The starting design is a helical minibinder of 88 residues that lays its first and fourth helices against bacterial small ribosomal subunit protein uS15. These helices meet a surface of leucines, lysines and arginines, while two binder loops reach toward the target's C-terminal end.

Target sequence: MLKRTTKKRVITKHRMHEKDTGSPQVQIAILTKEILELTKHLKDHKKDQSARRGLLGKVAQRRRLLTYLKMHDPNEYQNVVEANKLKK

Starting design: SPNEEAISRILDVVQAIALGALDAFKEAVEDAKKAIDDMGGELGKELHKRVEAIRAKVLEAFEKGTFFDSSVYEEAFRPAFSITDEIQ

Every structure and every effect on binding described here is a computed prediction, not a measurement.

## Variant 1: positions 8, 19, 20 and 73

Together, Ser8→Asp, Leu19→His, Gly20→Ile and Tyr73→Glu rank far worse than the starting design, which remains the current lead. Originally, Leu19 rests on target Leu36, Tyr73 meets target Val59 and Arg62, and Ser8 and Gly20 only graze the surface. The variant cannot be placed reliably. Lost nonpolar contact or crowding at position 20 could be responsible, but no edit is isolated.

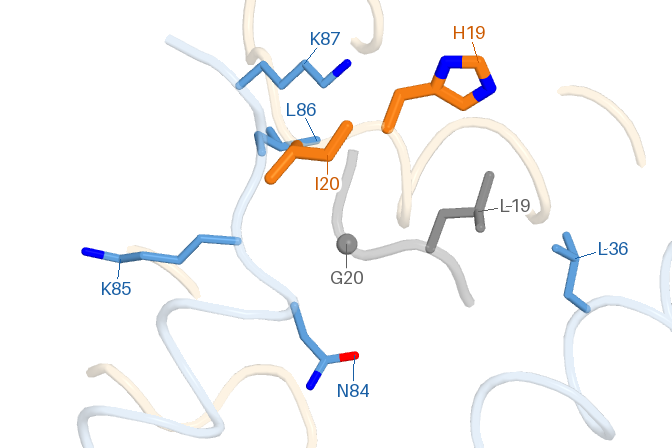
Gly20→Ile and Leu19→His laid onto the earlier pose near target Leu36 and Leu86, with old side chains gray, new ones orange and target residues blue. Here and below, any dashes link polar atoms that lie close in one sampled model; the text counts only contacts that most of the models share.

## Variant 2: position 11

Leu11→Trp leaves the ranking about level and is not kept. In the first helix, leucine lies against target Lys43 and Lys46, whereas tryptophan reaches Leu42 and Lys46. Elsewhere, binder Gly20 gains a backbone hydrogen bond to target Lys87 and binder Thr84 loses its bond to target Arg52, changes that may offset each other.

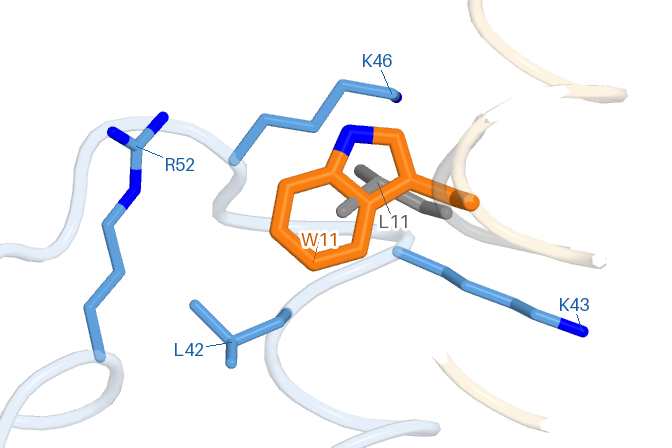
Leu11→Trp beside target Leu42, Lys43 and Lys46.

## Variant 3: positions 7, 62, 78 and 85

The combination of Ile7→Ala, Phe62→Tyr, Arg78→Pro and Asp85→Tyr ranks worse and is set aside. Its placement is uncertain. The edits shorten a side chain resting on target Lys46, remove a salt bridge to target Arg52 and put proline inside the fourth helix, and any of these could contribute.

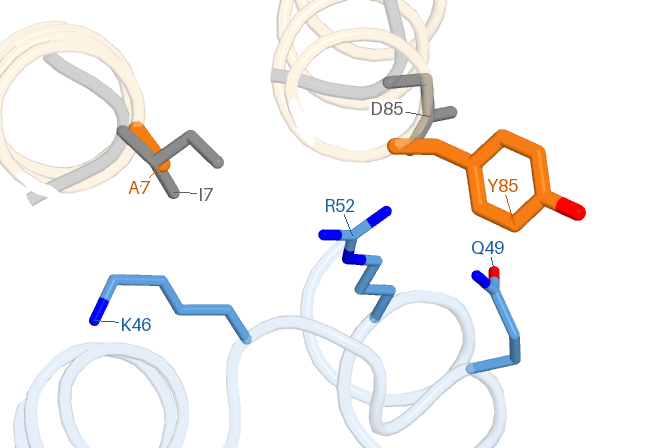
Asp85→Tyr and Ile7→Ala with target Lys46, Gln49 and Arg52.

## Variant 4: position 69

Asp69→Thr ranks better and becomes the current lead. The loop aspartate forms a salt bridge with target Lys70 and a hydrogen bond to target Tyr77; threonine gives up both but stays against the tyrosine. A neutral side chain with a methyl group may be less costly to shield from water beside this ring.

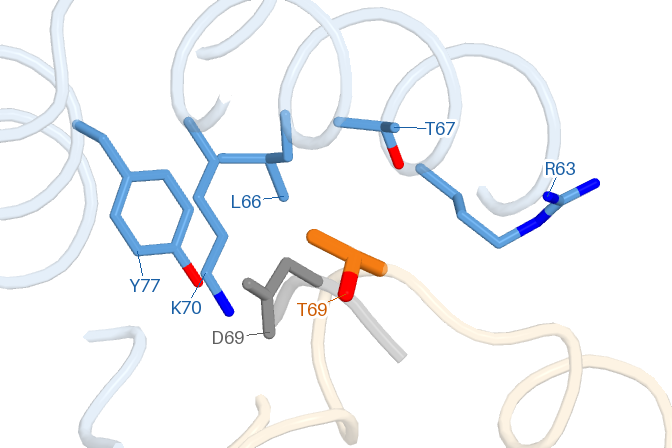
Asp69→Thr among target Leu66, Thr67, Lys70 and Tyr77.

## Variant 5: position 11

With Leu11→Lys, the design ranks far worse, so leucine stays. No dependable binding arrangement emerges. Because this position lies against target Lys43 and Lys46 and accepts bulky tryptophan, repulsion between like charges is a likelier cause than size.

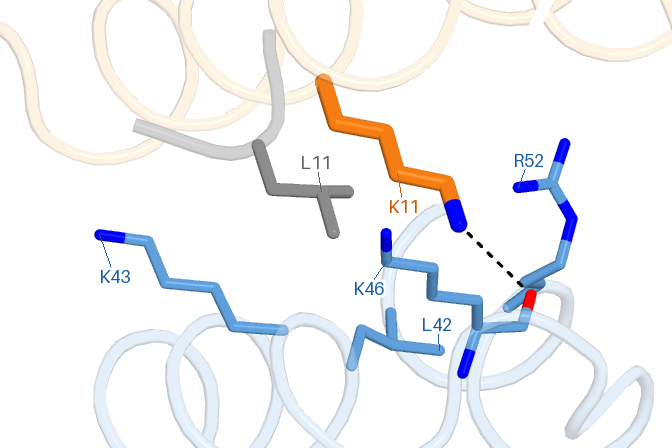
Leu11→Lys near target Lys43, Lys46 and Arg52.

## Variant 6: position 4

Glu4→Asp makes little difference to the ranking and is not adopted. Glutamate, early in the first helix, forms a salt bridge with target Lys46, while the shorter aspartate holds no lasting contact. That ion pair appears to contribute little.

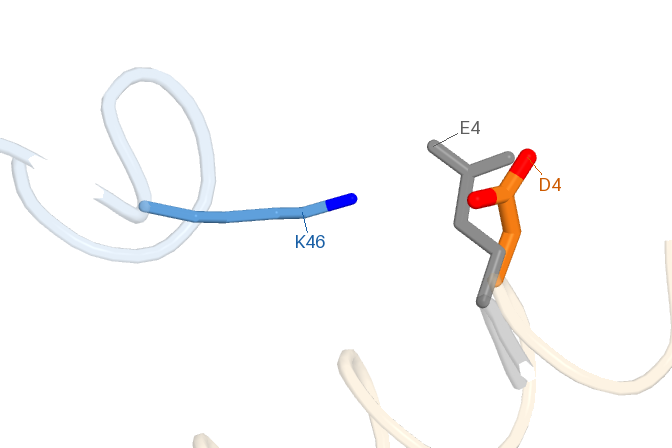
Glu4→Asp and target Lys46.

## Variant 7: position 81

Phe81→Ile ranks worse than the current lead, which keeps its phenylalanine. From the fourth helix, the ring reaches target Leu42 and Arg52; isoleucine meets target Leu56 instead. A broad, flat side chain probably spans this patch better than a short, branched one.

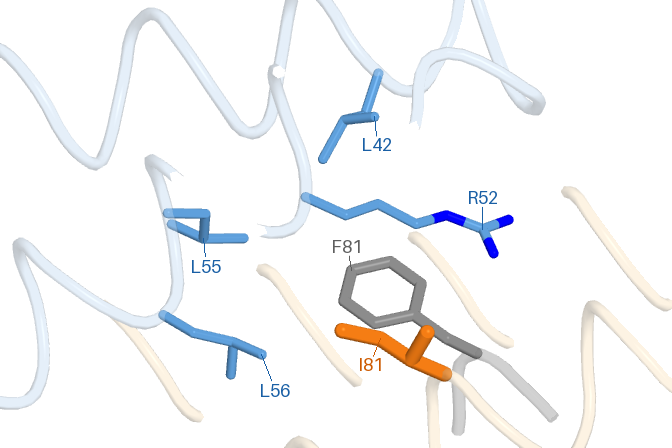
Phe81→Ile facing target Leu42, Arg52, Leu55 and Leu56.

## Variant 8: position 68

The edit Phe68→Leu ranks better and is carried forward. Both side chains nestle against target Val81, Leu86 and Lys87, but with leucine in this loop, binder Phe62 also reaches target Lys87. The smaller residue may let the target's tail settle closer while preserving the nonpolar contact.

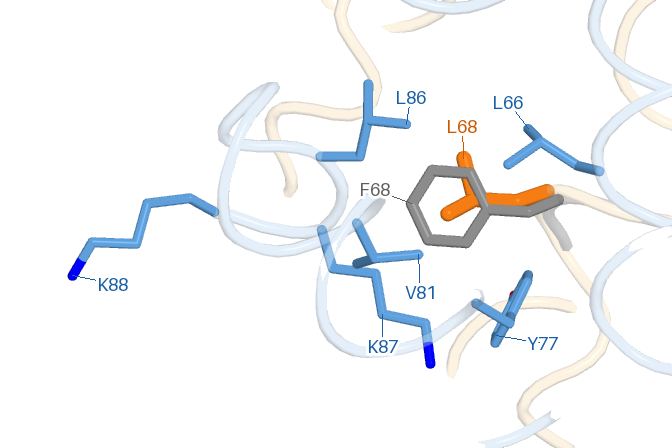
Phe68→Leu with target Val81, Leu86 and Lys87.

## Variant 9: position 7

Ile7→Met ranks far worse, leaving the current lead unchanged. Isoleucine in the first helix leans on target Lys46, whereas the methionine variant has no well-defined position on the target. The contacts do not explain so large an effect from exchanging nonpolar residues.

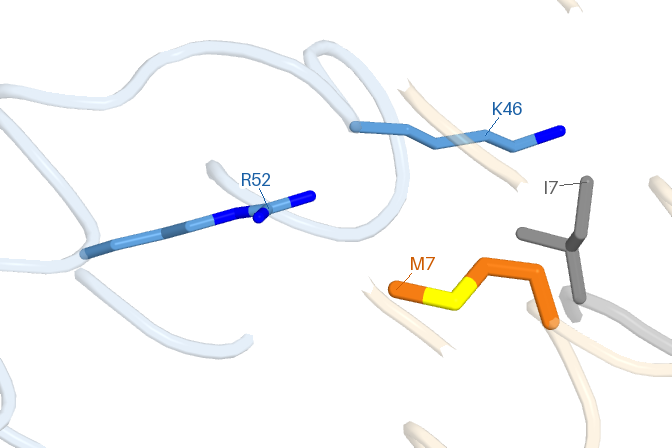
Ile7→Met laid onto the earlier pose, near target Lys46 and Arg52.

## Variant 10: position 20

Gly20→Ala yields a design that ranks far worse and is dropped. The loop glycine makes backbone hydrogen bonds with target Lys87 and Lys88; with alanine, the complex is no longer modelled with confidence. Even a methyl group may crowd this pairing or disfavor a backbone bend that glycine adopts easily.

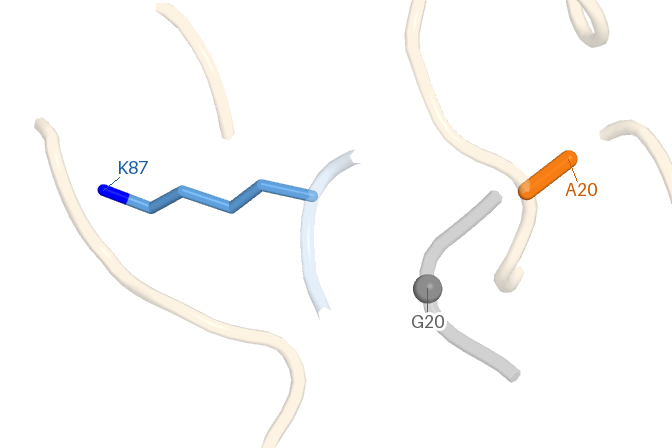
Gly20→Ala superimposed on the earlier pose beside target Lys87.

## Variant 11: positions 7, 11, 21 and 77

Made together, Ile7→Met, Leu11→Ala, Ala21→Gln and Phe77→Leu rank better, and all four enter the current lead. Met7 retains the contact with target Lys46, Ala11 keeps only target Lys43, Gln21 brushes the target's tail, and Leu77 holds target Leu56 but releases Val59. Binder Ala18, Phe81 and Thr84 gain contacts with target Leu55, Leu56 and Lys46, respectively.

Smaller side chains at 11 and 77 may let both helices sit closer, though no single edit can be credited. Methionine at 7, so unfavorable alone, evidently depends on its context.

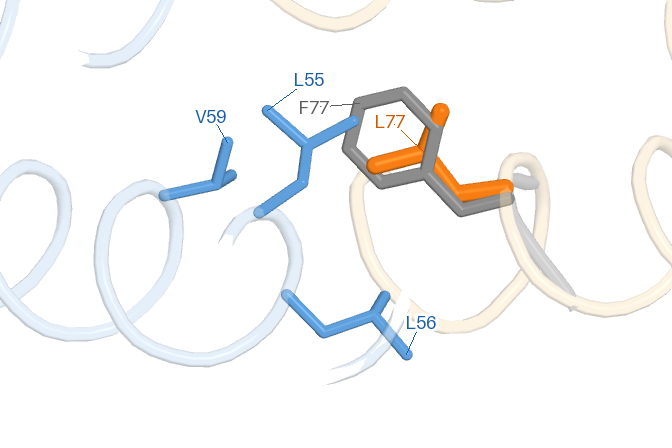
Phe77→Leu against target Leu55, Leu56 and Val59.

## Variant 12: position 73

Tyr73→Ala ranks better and is retained. Tyrosine in the fourth helix covers target Val59 and Arg63, while alanine only skims Val59. Binder Ser70 loses a backbone hydrogen bond to target Arg63, but binder Glu74 now lies against target Leu56, Val59 and Ala60. Removing the ring seems to make room for its neighbor to fit more closely.

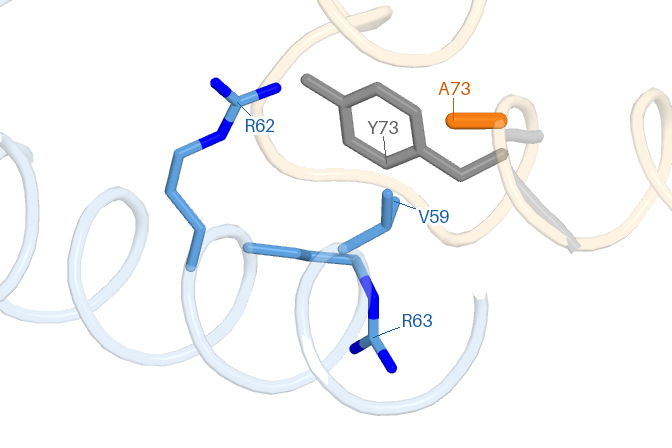
Tyr73→Ala near target Val59, Arg62 and Arg63.

## Variant 13: positions 4, 62, 68 and 81

A variant carrying Glu4→Asn, Phe62→Ile, Leu68→Asp and Phe81→Leu ranks far worse and is discarded. Asn4 and Ile62 make no stable contact, Asp68 leaves the patch around target Val81 and Leu86, and Leu81 keeps only target Arg52. The backbone bonds from binder Gly20 and Asp23 to the target's tail also disappear. Charge at the nonpolar position 68 is a plausible cause, but cannot be separated from the other edits.

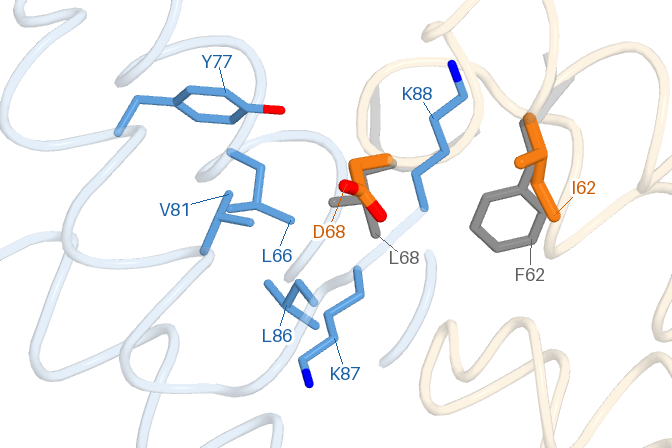
Leu68→Asp and Phe62→Ile near target Tyr77, Val81, Leu86 and Lys87.

## Variant 14: position 71

After Ser71→Asn the design ranks about the same, and serine stays. Asparagine turns a glancing contact between the fourth helix and target Arg63 into a fuller one. This may add little because binder Glu74 already engages that arginine.

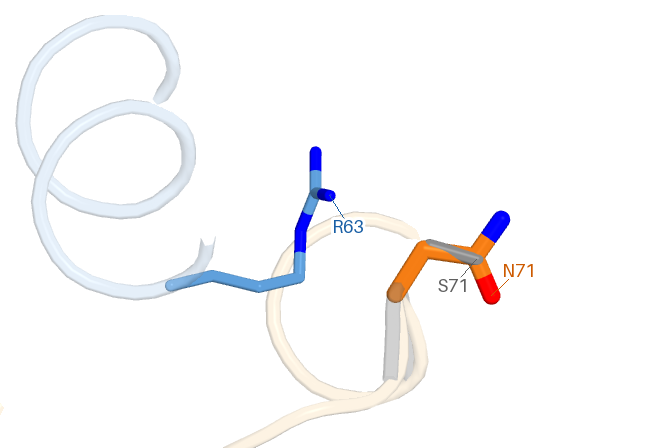
Ser71→Asn next to target Arg63.

## Variant 15: position 68

Leu68→Pro ranks far worse and is not taken up. Leucine fits against target Val81, Leu86 and Lys87, but the proline variant finds no convincing placement. Proline has less reach and restricts the backbone, so it may both uncover the patch and distort the loop.

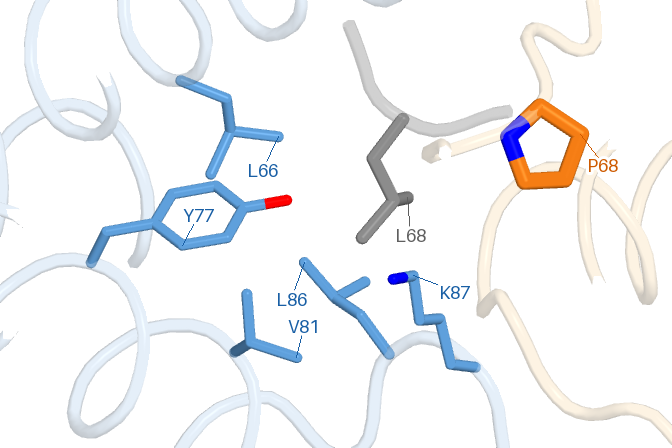
Leu68→Pro laid onto the earlier pose, with target Val81, Leu86 and Lys87.

## Variant 16: positions 20, 68, 77 and 85

Gly20→Ser, Leu68→Lys, Leu77→Ile and Asp85→Asn jointly rank far worse, and the current lead stands. The original residues hold the target's tail, its Val81 patch, Leu56 and Arg52, respectively; the new contacts cannot be assigned reliably. Earlier single edits make positions 20 and 68 the likeliest sources of the decline.

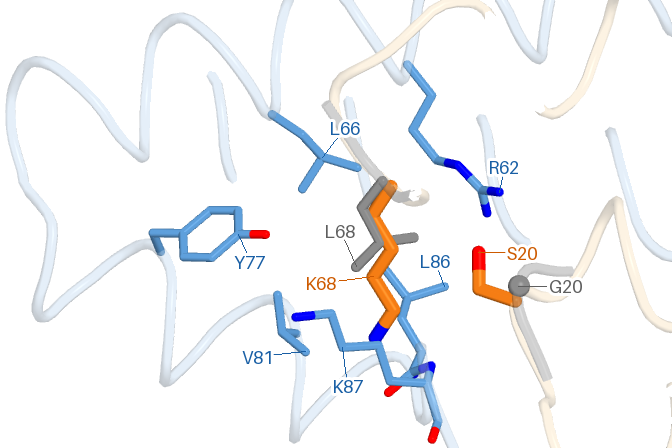
Leu68→Lys and Gly20→Ser overlaid on the earlier pose near target Val81, Leu86 and Lys87.

## Variant 17: position 8

Ser8→Gln ranks on a par with the current lead and is left out. Serine in the first helix scarcely reaches target Lys46, whereas glutamine lies along it and adds a hydrogen bond. Such a bond may do little more than replace one to water.

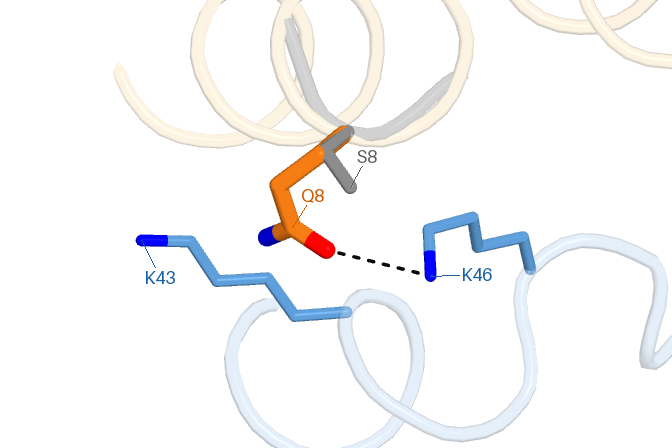
Ser8→Gln beside target Lys43 and Lys46.

## Variant 18: position 23

With Asp23→Lys, the design ranks far worse, so aspartate remains. This second-helix residue rests against target Lys88 and pairs with its backbone, while the variant's position is unresolved. Reversing the charge probably repels the lysine-rich tail.

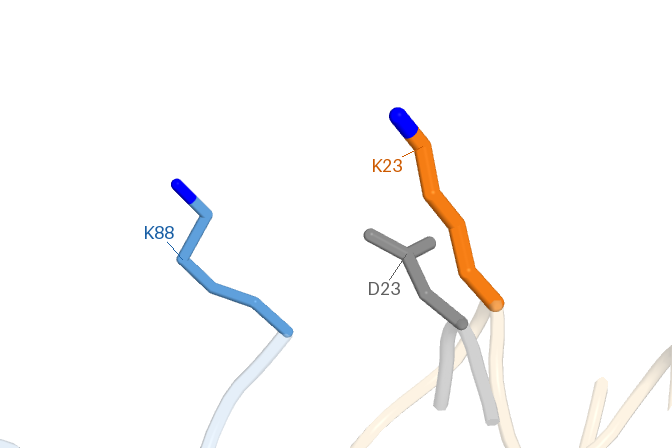
Asp23→Lys and target Lys88.

## What the target asks of a binder

The best design is variant 12, which ranks far better than the start in predicted binding. It carries Ile7→Met, Leu11→Ala, Ala21→Gln, Phe68→Leu, Asp69→Thr, Tyr73→Ala and Phe77→Leu.

Final design: SPNEEAMSRIADVVQAIALGQLDAFKEAVEDAKKAIDDMGGELGKELHKRVEAIRAKVLEAFEKGTFLTSSVAEEALRPAFSITDEIQ

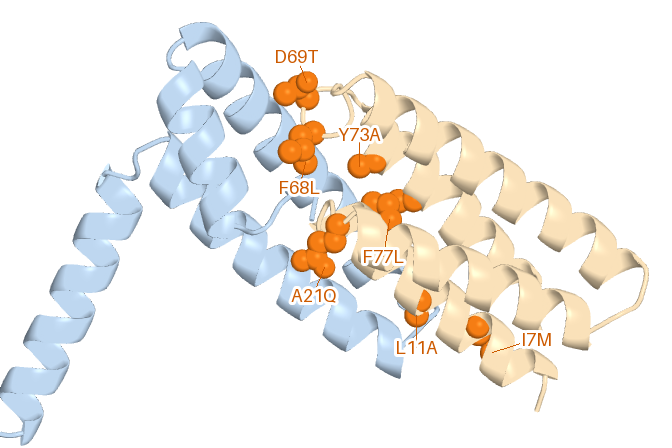
The final complex, with the target pale blue, the binder pale orange and side chains that differ from the start as orange spheres.

Near the target's C-terminal end, the predictions favor a binder with glycine at 20 and aspartate at 23 for backbone pairing, leucine at 68 for the nonpolar patch, and threonine at 69 against target Tyr77. Along the helices, they favor an aromatic ring at 81 and a small residue at 73, with Met7, Ala11 and Leu77 supported only as part of a group. Binder Asp12, Glu74 and Asp85 pair with target Lys43, Arg63 and Arg52, and binder Gln15 bonds to target Thr39 and Lys43, although none is tested alone.

Extra polar contacts at binder positions 8 and 71 bring no evident gain. The changes the predictions argue against most strongly are positive charge at 11 or 23, a side chain at 20, and proline or, less certainly, a charged residue at 68.